The target was a tyrosine-type recombinase/integrase from an unclassified Richelia, possibly a single domain of the full protein. Its site spanned several helices and neighbouring loops, and was rich in lysine, arginine and histidine.

Target sequence: MTTKQPLRKPNQDYRSREFLYLSEVNTLIECAESGRKHRIRNSALVLIIFRHGLRATECSNLKWDAVSFDECSIYINRAKNGVSGTHNLEEDEIDKLLLLRSASNSPYIFVGENGEKLSEAAIAKIIKRLGVAASLDFPVHVHQLRHACGYHLARQGKASYLIQSHLGHRNYKNTEIYIHWAGIPRGSINWSEQ

Starting binder, a 94-residue minibinder: MDLENQFADLKEEYYDAIMAAGGDPEEALRILDYFEKRFKKIHKEIEEEYEAKRAAGDLDEEEEEELEEDYEFAEDEYKEIMAKIEQLREELAQ

All structures and binding outcomes were computed, and none was measured. The binder met the site through helices 1 and 3. Each variant was built on, and compared with, the best design so far, termed the incumbent.

When p.Glu4Leu was introduced, the predicted verdict for binding was improvement, and the variant became the incumbent. Both side chains, in helix 1, only grazed target Ala121. Leucine may have suited this nonpolar neighbour, but the contacts offered no clear explanation.

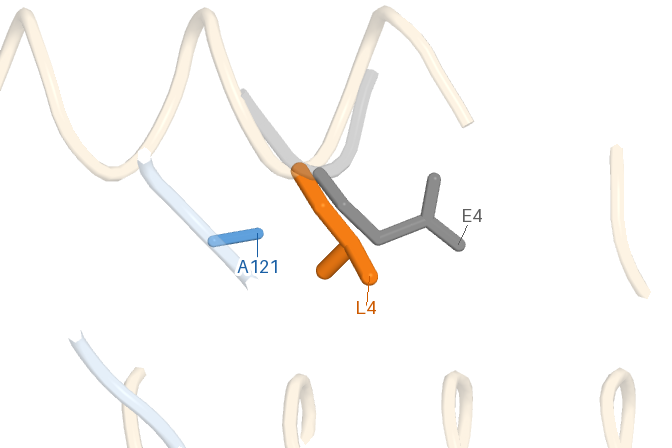
Replacement p.Glu4Leu beside target Ala121, with the old side chain gray, the new one orange and target residues blue. Only one of the repeated predictions is pictured each time, with dashes for its possible hydrogen bonds; some don't hold up in repeat predictions, and the text doesn't count them.

In comparison to the incumbent, the binder carrying p.Asp70Glu showed a computed loss of affinity and was discarded. Asp70, in helix 3, had formed a salt bridge with target Lys125, whereas glutamate held no lasting contact. The extra methylene probably misplaced an otherwise suitable charge.

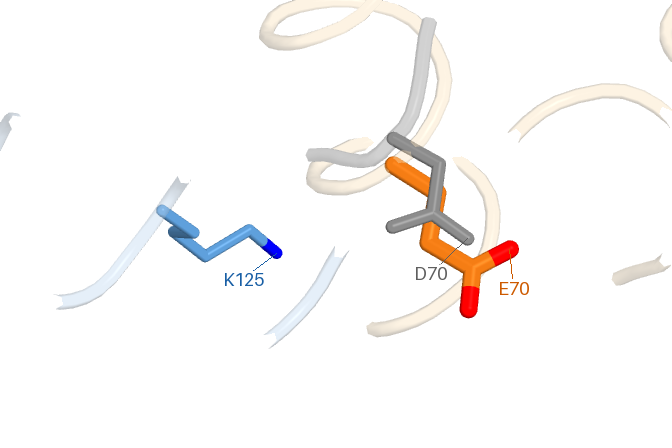
Replacement p.Asp70Glu with target Lys125.

For variant p.Lys11Glu, predicted affinity increased, and the replacement was kept. Binder position 11 gave up its hydrogen bond to target His141 and found no new partner. Elsewhere, binder Ala8 packed against target Glu120, Met19 reached target Trp181, and Glu91 paired with target Arg15. Reversing a positive charge near a basic surface may have helped the helix settle.

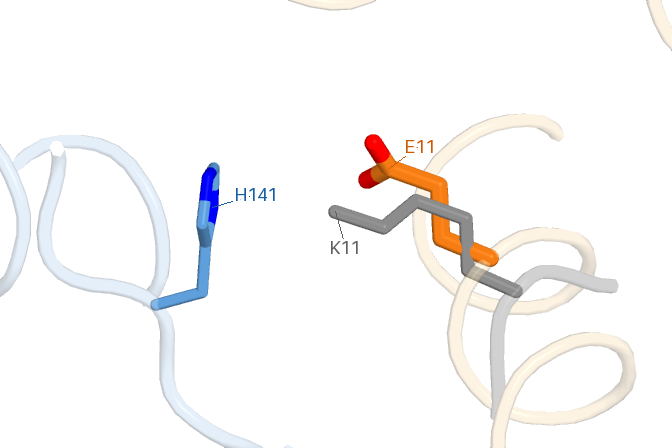
Replacement p.Lys11Glu with target His141.

With p.Glu12Ala+p.Gln87Leu applied, binding was presumably reduced, and neither was retained. Binder Glu12 had rested against target Arg55 and Ala56 and hydrogen-bonded to the latter's backbone. Alanine lost these contacts, and the bridge from binder Asp9 to target Lys80 also disappeared. Position 87, in helix 3, merely brushed target Tyr14 either way, making the truncation the likelier cause.

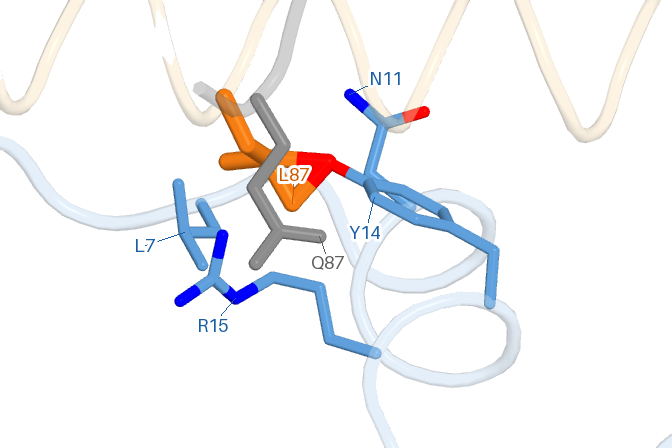
Replacement p.Gln87Leu with target Leu7, Asn11, Tyr14 and Arg15.

On introducing p.Asp9Ser+p.Ala20Gly+p.Glu69Asp, the computed verdict was improvement, and all three were carried forward. Asp9 had bridged to target Lys80 but lay near the like charge of target Glu120, to which neutral serine instead hydrogen-bonded. In helix 3, Asp69 formed salt bridges with target Lys125 and Arg129, where glutamate had been unengaged. Position 20 stayed marginal, and binder Glu13 lost its bridge to target Lys80. Relieved repulsion and new ion pairs could each have contributed.

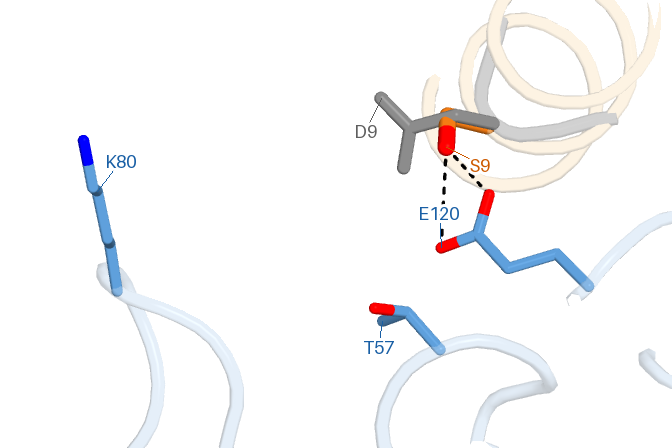
Replacement p.Asp9Ser with target Thr57, Lys80 and Glu120.

Relative to the incumbent, p.Asn5Asp+p.Glu12Met+p.Met19Ala showed a large predicted loss of affinity and was rejected. Asp5 exchanged a hydrogen bond to target Ser119 for contacts with target Glu120. Met12 lay against target Arg55 and His143 but lacked glutamate's bond to the target Ala56 backbone. Ala19 surrendered methionine's packing on target His147, Ile177 and Tyr178. The variant could not apportion the loss among these helix 1 changes.

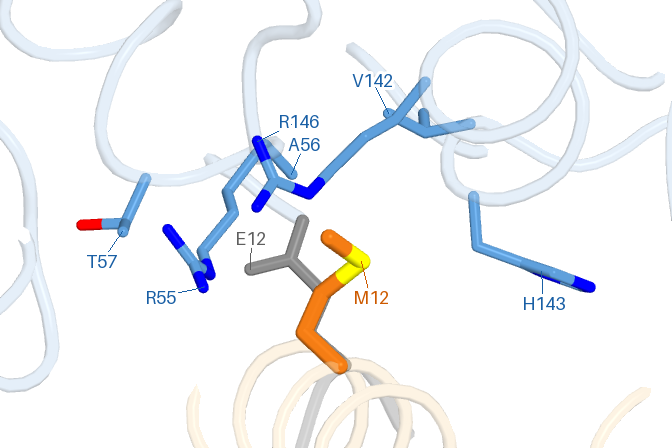
Replacement p.Glu12Met with target Arg55, Ala56, His143 and Arg146.

For variant p.Glu77Lys, modelled affinity decreased sharply, and the incumbent stood. Lysine still hydrogen-bonded to target His141, but the salt bridge to target Lys128 was lost, as was the one from binder Glu80. Although binder Asp76 took up that lysine, a positive charge evidently disrupted this acidic stretch of helix 3.

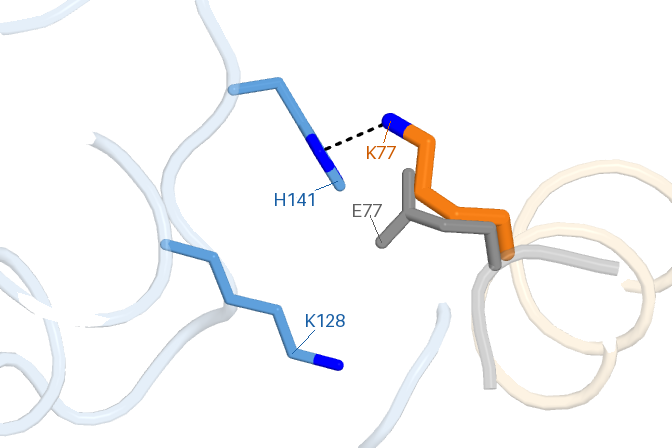
Replacement p.Glu77Lys with target Lys128 and His141.

With p.Asn5Gln applied, binding was predicted to be reduced, so asparagine stayed. Glutamine preserved the hydrogen bonds to target Ser119 and the Ala121 backbone and added contacts with target Glu120, while binder Glu12 reached target Thr57. These gains did not explain the result, although a longer side chain has more flexibility to lose on binding.

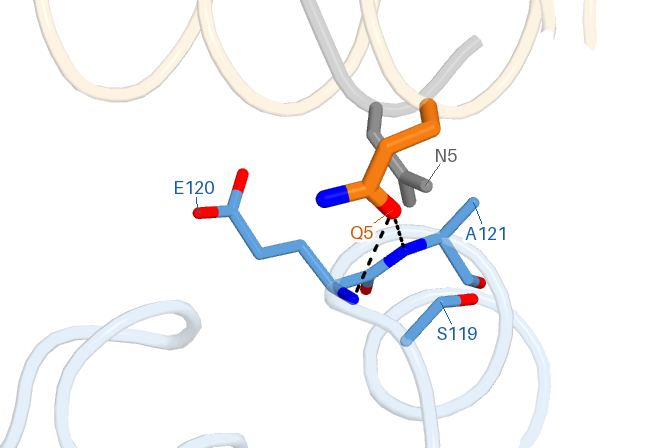
Replacement p.Asn5Gln with target Ser119, Glu120 and Ala121.

When p.Asn5Thr+p.Phe73Leu was introduced, the computed verdict was severe impairment, and the pair was dropped. Threonine touched target Glu120 but lost asparagine's hydrogen bonds. Phe73, in helix 3, had lain across target Ala124, Lys125 and Lys128, and the smaller leucine no longer reached Ala124. The binder shifted on the target, plausibly because both helices had lost anchorage.

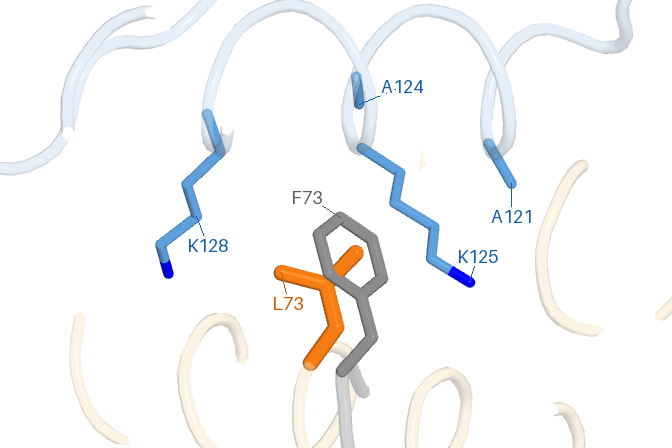
Replacement p.Phe73Leu with target Ala121, Ala124, Lys125 and Lys128.

Compared with the incumbent, the binder carrying p.Glu91Asp showed essentially no change in predicted affinity and was not adopted. Near the end of helix 3, glutamate had only skimmed target Tyr14 and aspartate made no persistent contact, consistent with a peripheral position.

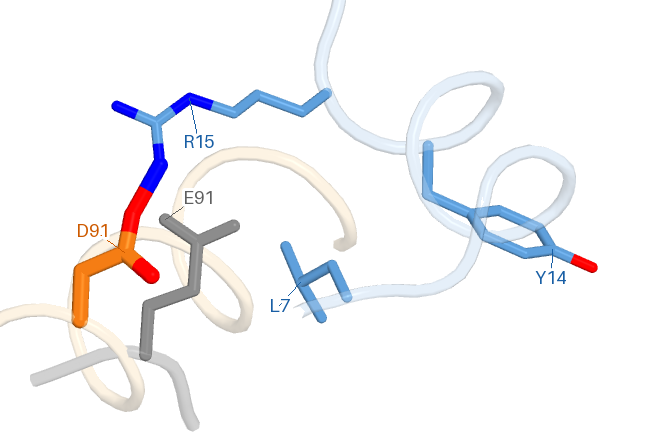
Replacement p.Glu91Asp with target Leu7, Tyr14 and Arg15.

For variant p.Asn5Asp+p.Glu13Asp, computed affinity increased, giving a new incumbent. Asp5 hydrogen-bonded to the backbone of target Glu120 and Ala121, despite the nearby like charge; a short carboxylate is well suited to accepting backbone amide bonds. Asp13 formed the bridge to target Lys80 that Glu13 had lost. Binder Ser9 switched from target Glu120 to Lys80, and binder Glu12 and Asp16 paired with target Arg146. The gain probably reflected this wider polar network.

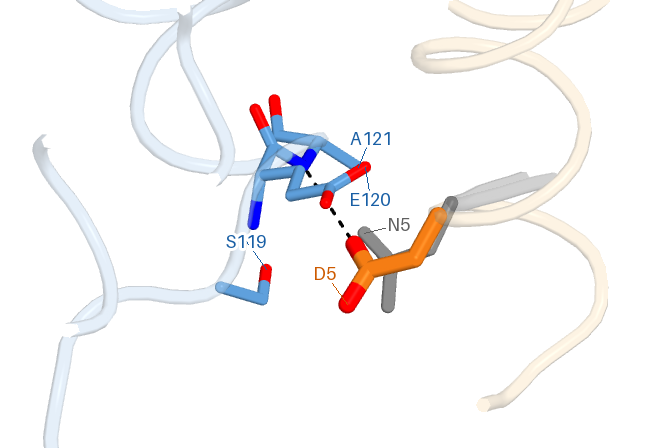
Replacement p.Asn5Asp with target Ser119, Glu120 and Ala121.

With p.Glu80Met applied, binding was presumably reduced, and glutamate was retained. Binder Glu80 had combined a salt bridge to target Lys128, a hydrogen bond to target His141 and packing on target Pro139. Methionine merely leaned on His141, apparently a poor substitute for the carboxylate.

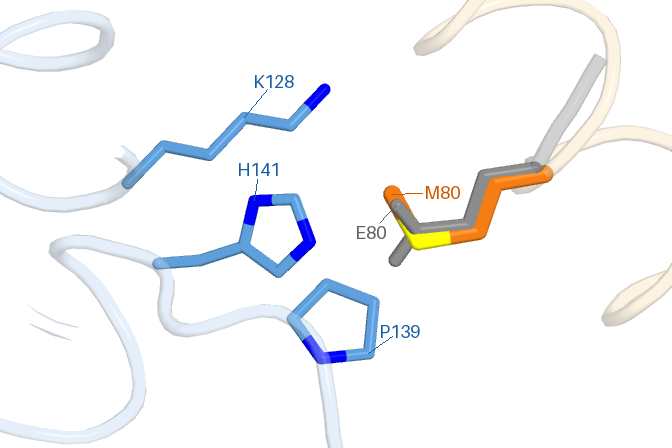
Replacement p.Glu80Met with target Lys128, Pro139 and His141.

On introducing p.Met1Arg+p.Met19Ala, the predicted verdict was improvement, and both were kept. At the binder's N-terminus, arginine turned a glancing contact with target Glu120 into a salt bridge. Ala19 still packed on target Trp181 but relinquished target His147 and Ile177 and a backbone hydrogen bond to target Arg8. The new ion pair may have outweighed these losses. Since Asp5 and Ala19 had now each appeared in a favoured variant, suspicion for the earlier large loss fell on p.Glu12Met, although the backgrounds differed.

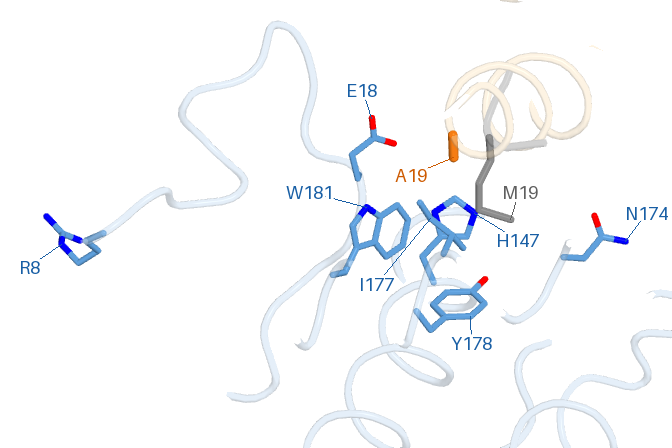
Replacement p.Met19Ala with target Arg8, His147, Ile177 and Trp181.

Against the incumbent, the binder carrying p.Glu11Trp showed a modelled loss of affinity and was set aside. Unlike the unengaged glutamate, tryptophan packed on target His141 and His143, but binder Tyr15 lost its contact with His141. The indole may have displaced a better-seated ring, and it also removed a negative charge.

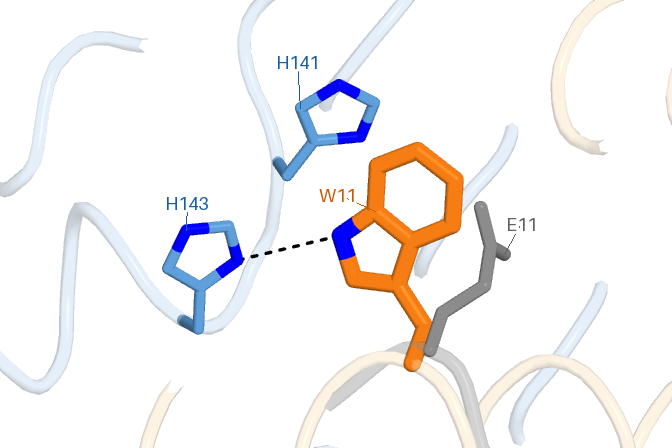
Replacement p.Glu11Trp with target His141 and His143.

For variant p.Asp5Glu+p.Ala19Glu, predicted affinity decreased, and neither replacement survived. Glu5 kept the backbone bonds and added one to target Ser119. Glu19 left target Trp181, bridging to target Arg146 and hydrogen-bonding to target His169 and Tyr178. The binder moved, and its Glu12 and Asp16 both lost Arg146, suggesting that the new acid competed with the established ones.

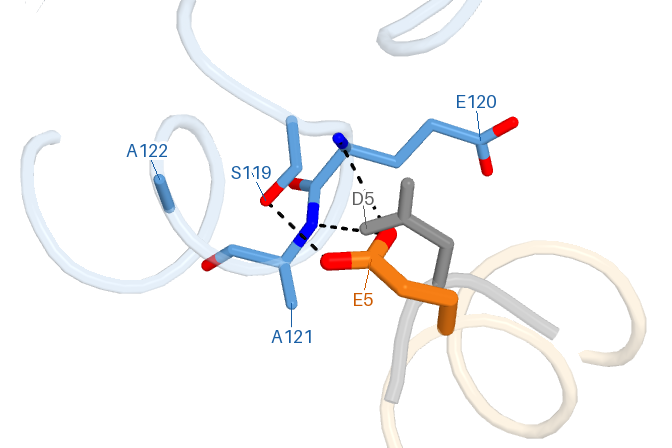
Replacement p.Asp5Glu with target Ser119, Glu120, Ala121 and Ala122.

With p.Arg1Met+p.Glu63Asp+p.Glu77Ser applied, binding was expected to be reduced, and the incumbent remained. Met1 lost the salt bridge to target Glu120, and Ser77 was too short and uncharged to maintain the one to target Lys128. Position 63, in helix 3, engaged the target in neither form. Either lost bridge could have accounted for the decline.

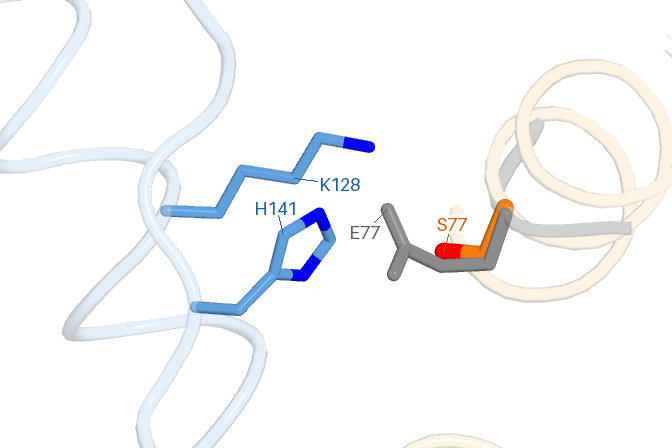
Replacement p.Glu77Ser with target Lys128 and His141.

When p.Glu11Trp+p.Ile18Leu was introduced, the computed verdict was impairment, and the pair was discarded. Tryptophan again occupied target His141 at the expense of binder Tyr15, while neither side chain at binder position 18 held a target contact. This supported the inference that bulk at position 11 interfered with its neighbour.

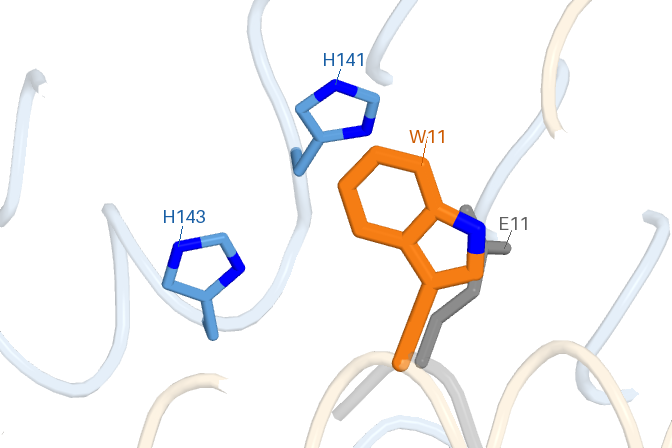
Replacement p.Glu11Trp with target His141 and His143.

In comparison to the incumbent, the binder carrying p.Asp76Glu showed about the same predicted affinity and was not taken up. Neither acid engaged the target steadily from this helix 3 position, so length presumably mattered little.

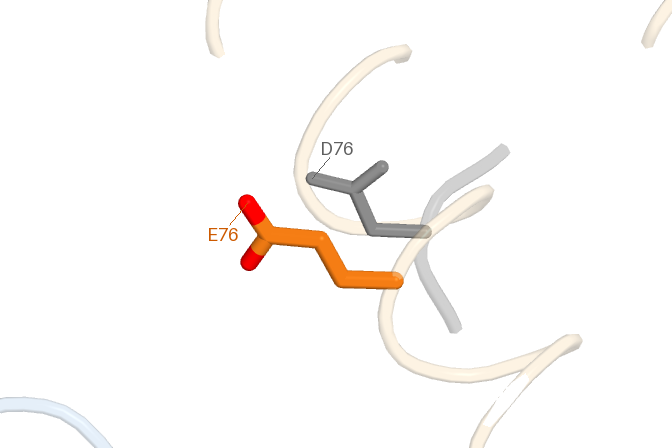
Replacement p.Asp76Glu, with no target residue close enough to be drawn.

The best design overall was therefore p.Met1Arg+p.Glu4Leu+p.Asn5Asp+p.Asp9Ser+p.Lys11Glu+p.Glu13Asp+p.Met19Ala+p.Ala20Gly+p.Glu69Asp. It was predicted to bind far better than the starting design, through a confidently modelled interface.

Its sequence was: RDLLDQFASLEEDYYDAIAGAGGDPEEALRILDYFEKRFKKIHKEIEEEYEAKRAAGDLDEEEEEELEDDYEFAEDEYKEIMAKIEQLREELAQ

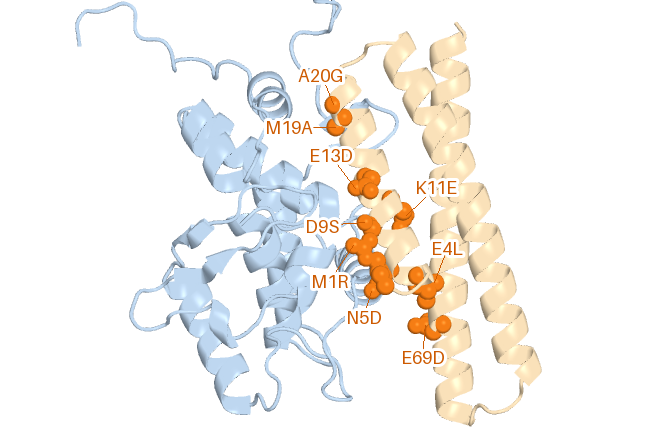
The whole final complex, with the target pale blue, the binder pale orange and side chains differing from the start as orange spheres.

The predictions favoured a binder that offered well-placed acids to the target's basic residues. On helix 3, these were short aspartates at 69 and 70 for target Lys125, the former also reaching Arg129, and glutamates at 77 and 80 for target Lys128. Between them, the binder's Phe73 covered target Ala124 and the adjoining lysines. On helix 1, Glu12 and Asp16 shared target Arg146, Ser9 and Asp13 met target Lys80, and Tyr15 packed on target His141 and His143, with alanine sufficing at 19. Around target Glu120, the favoured design placed arginine at 1, leucine at 4 and a backbone-binding aspartate at 5, although only the leucine was tested alone.

The predictions argued against lysine or tryptophan in place of binder Glu11, longer side chains at 5 or 70, and removing the acid at 77 or 80. Less certainly, because they came with other replacements, they disfavoured a nonpolar residue at 12, a smaller one at 73 and a competing acid at 19. Additional contacts did not reliably improve predicted binding, particularly when they displaced existing ones.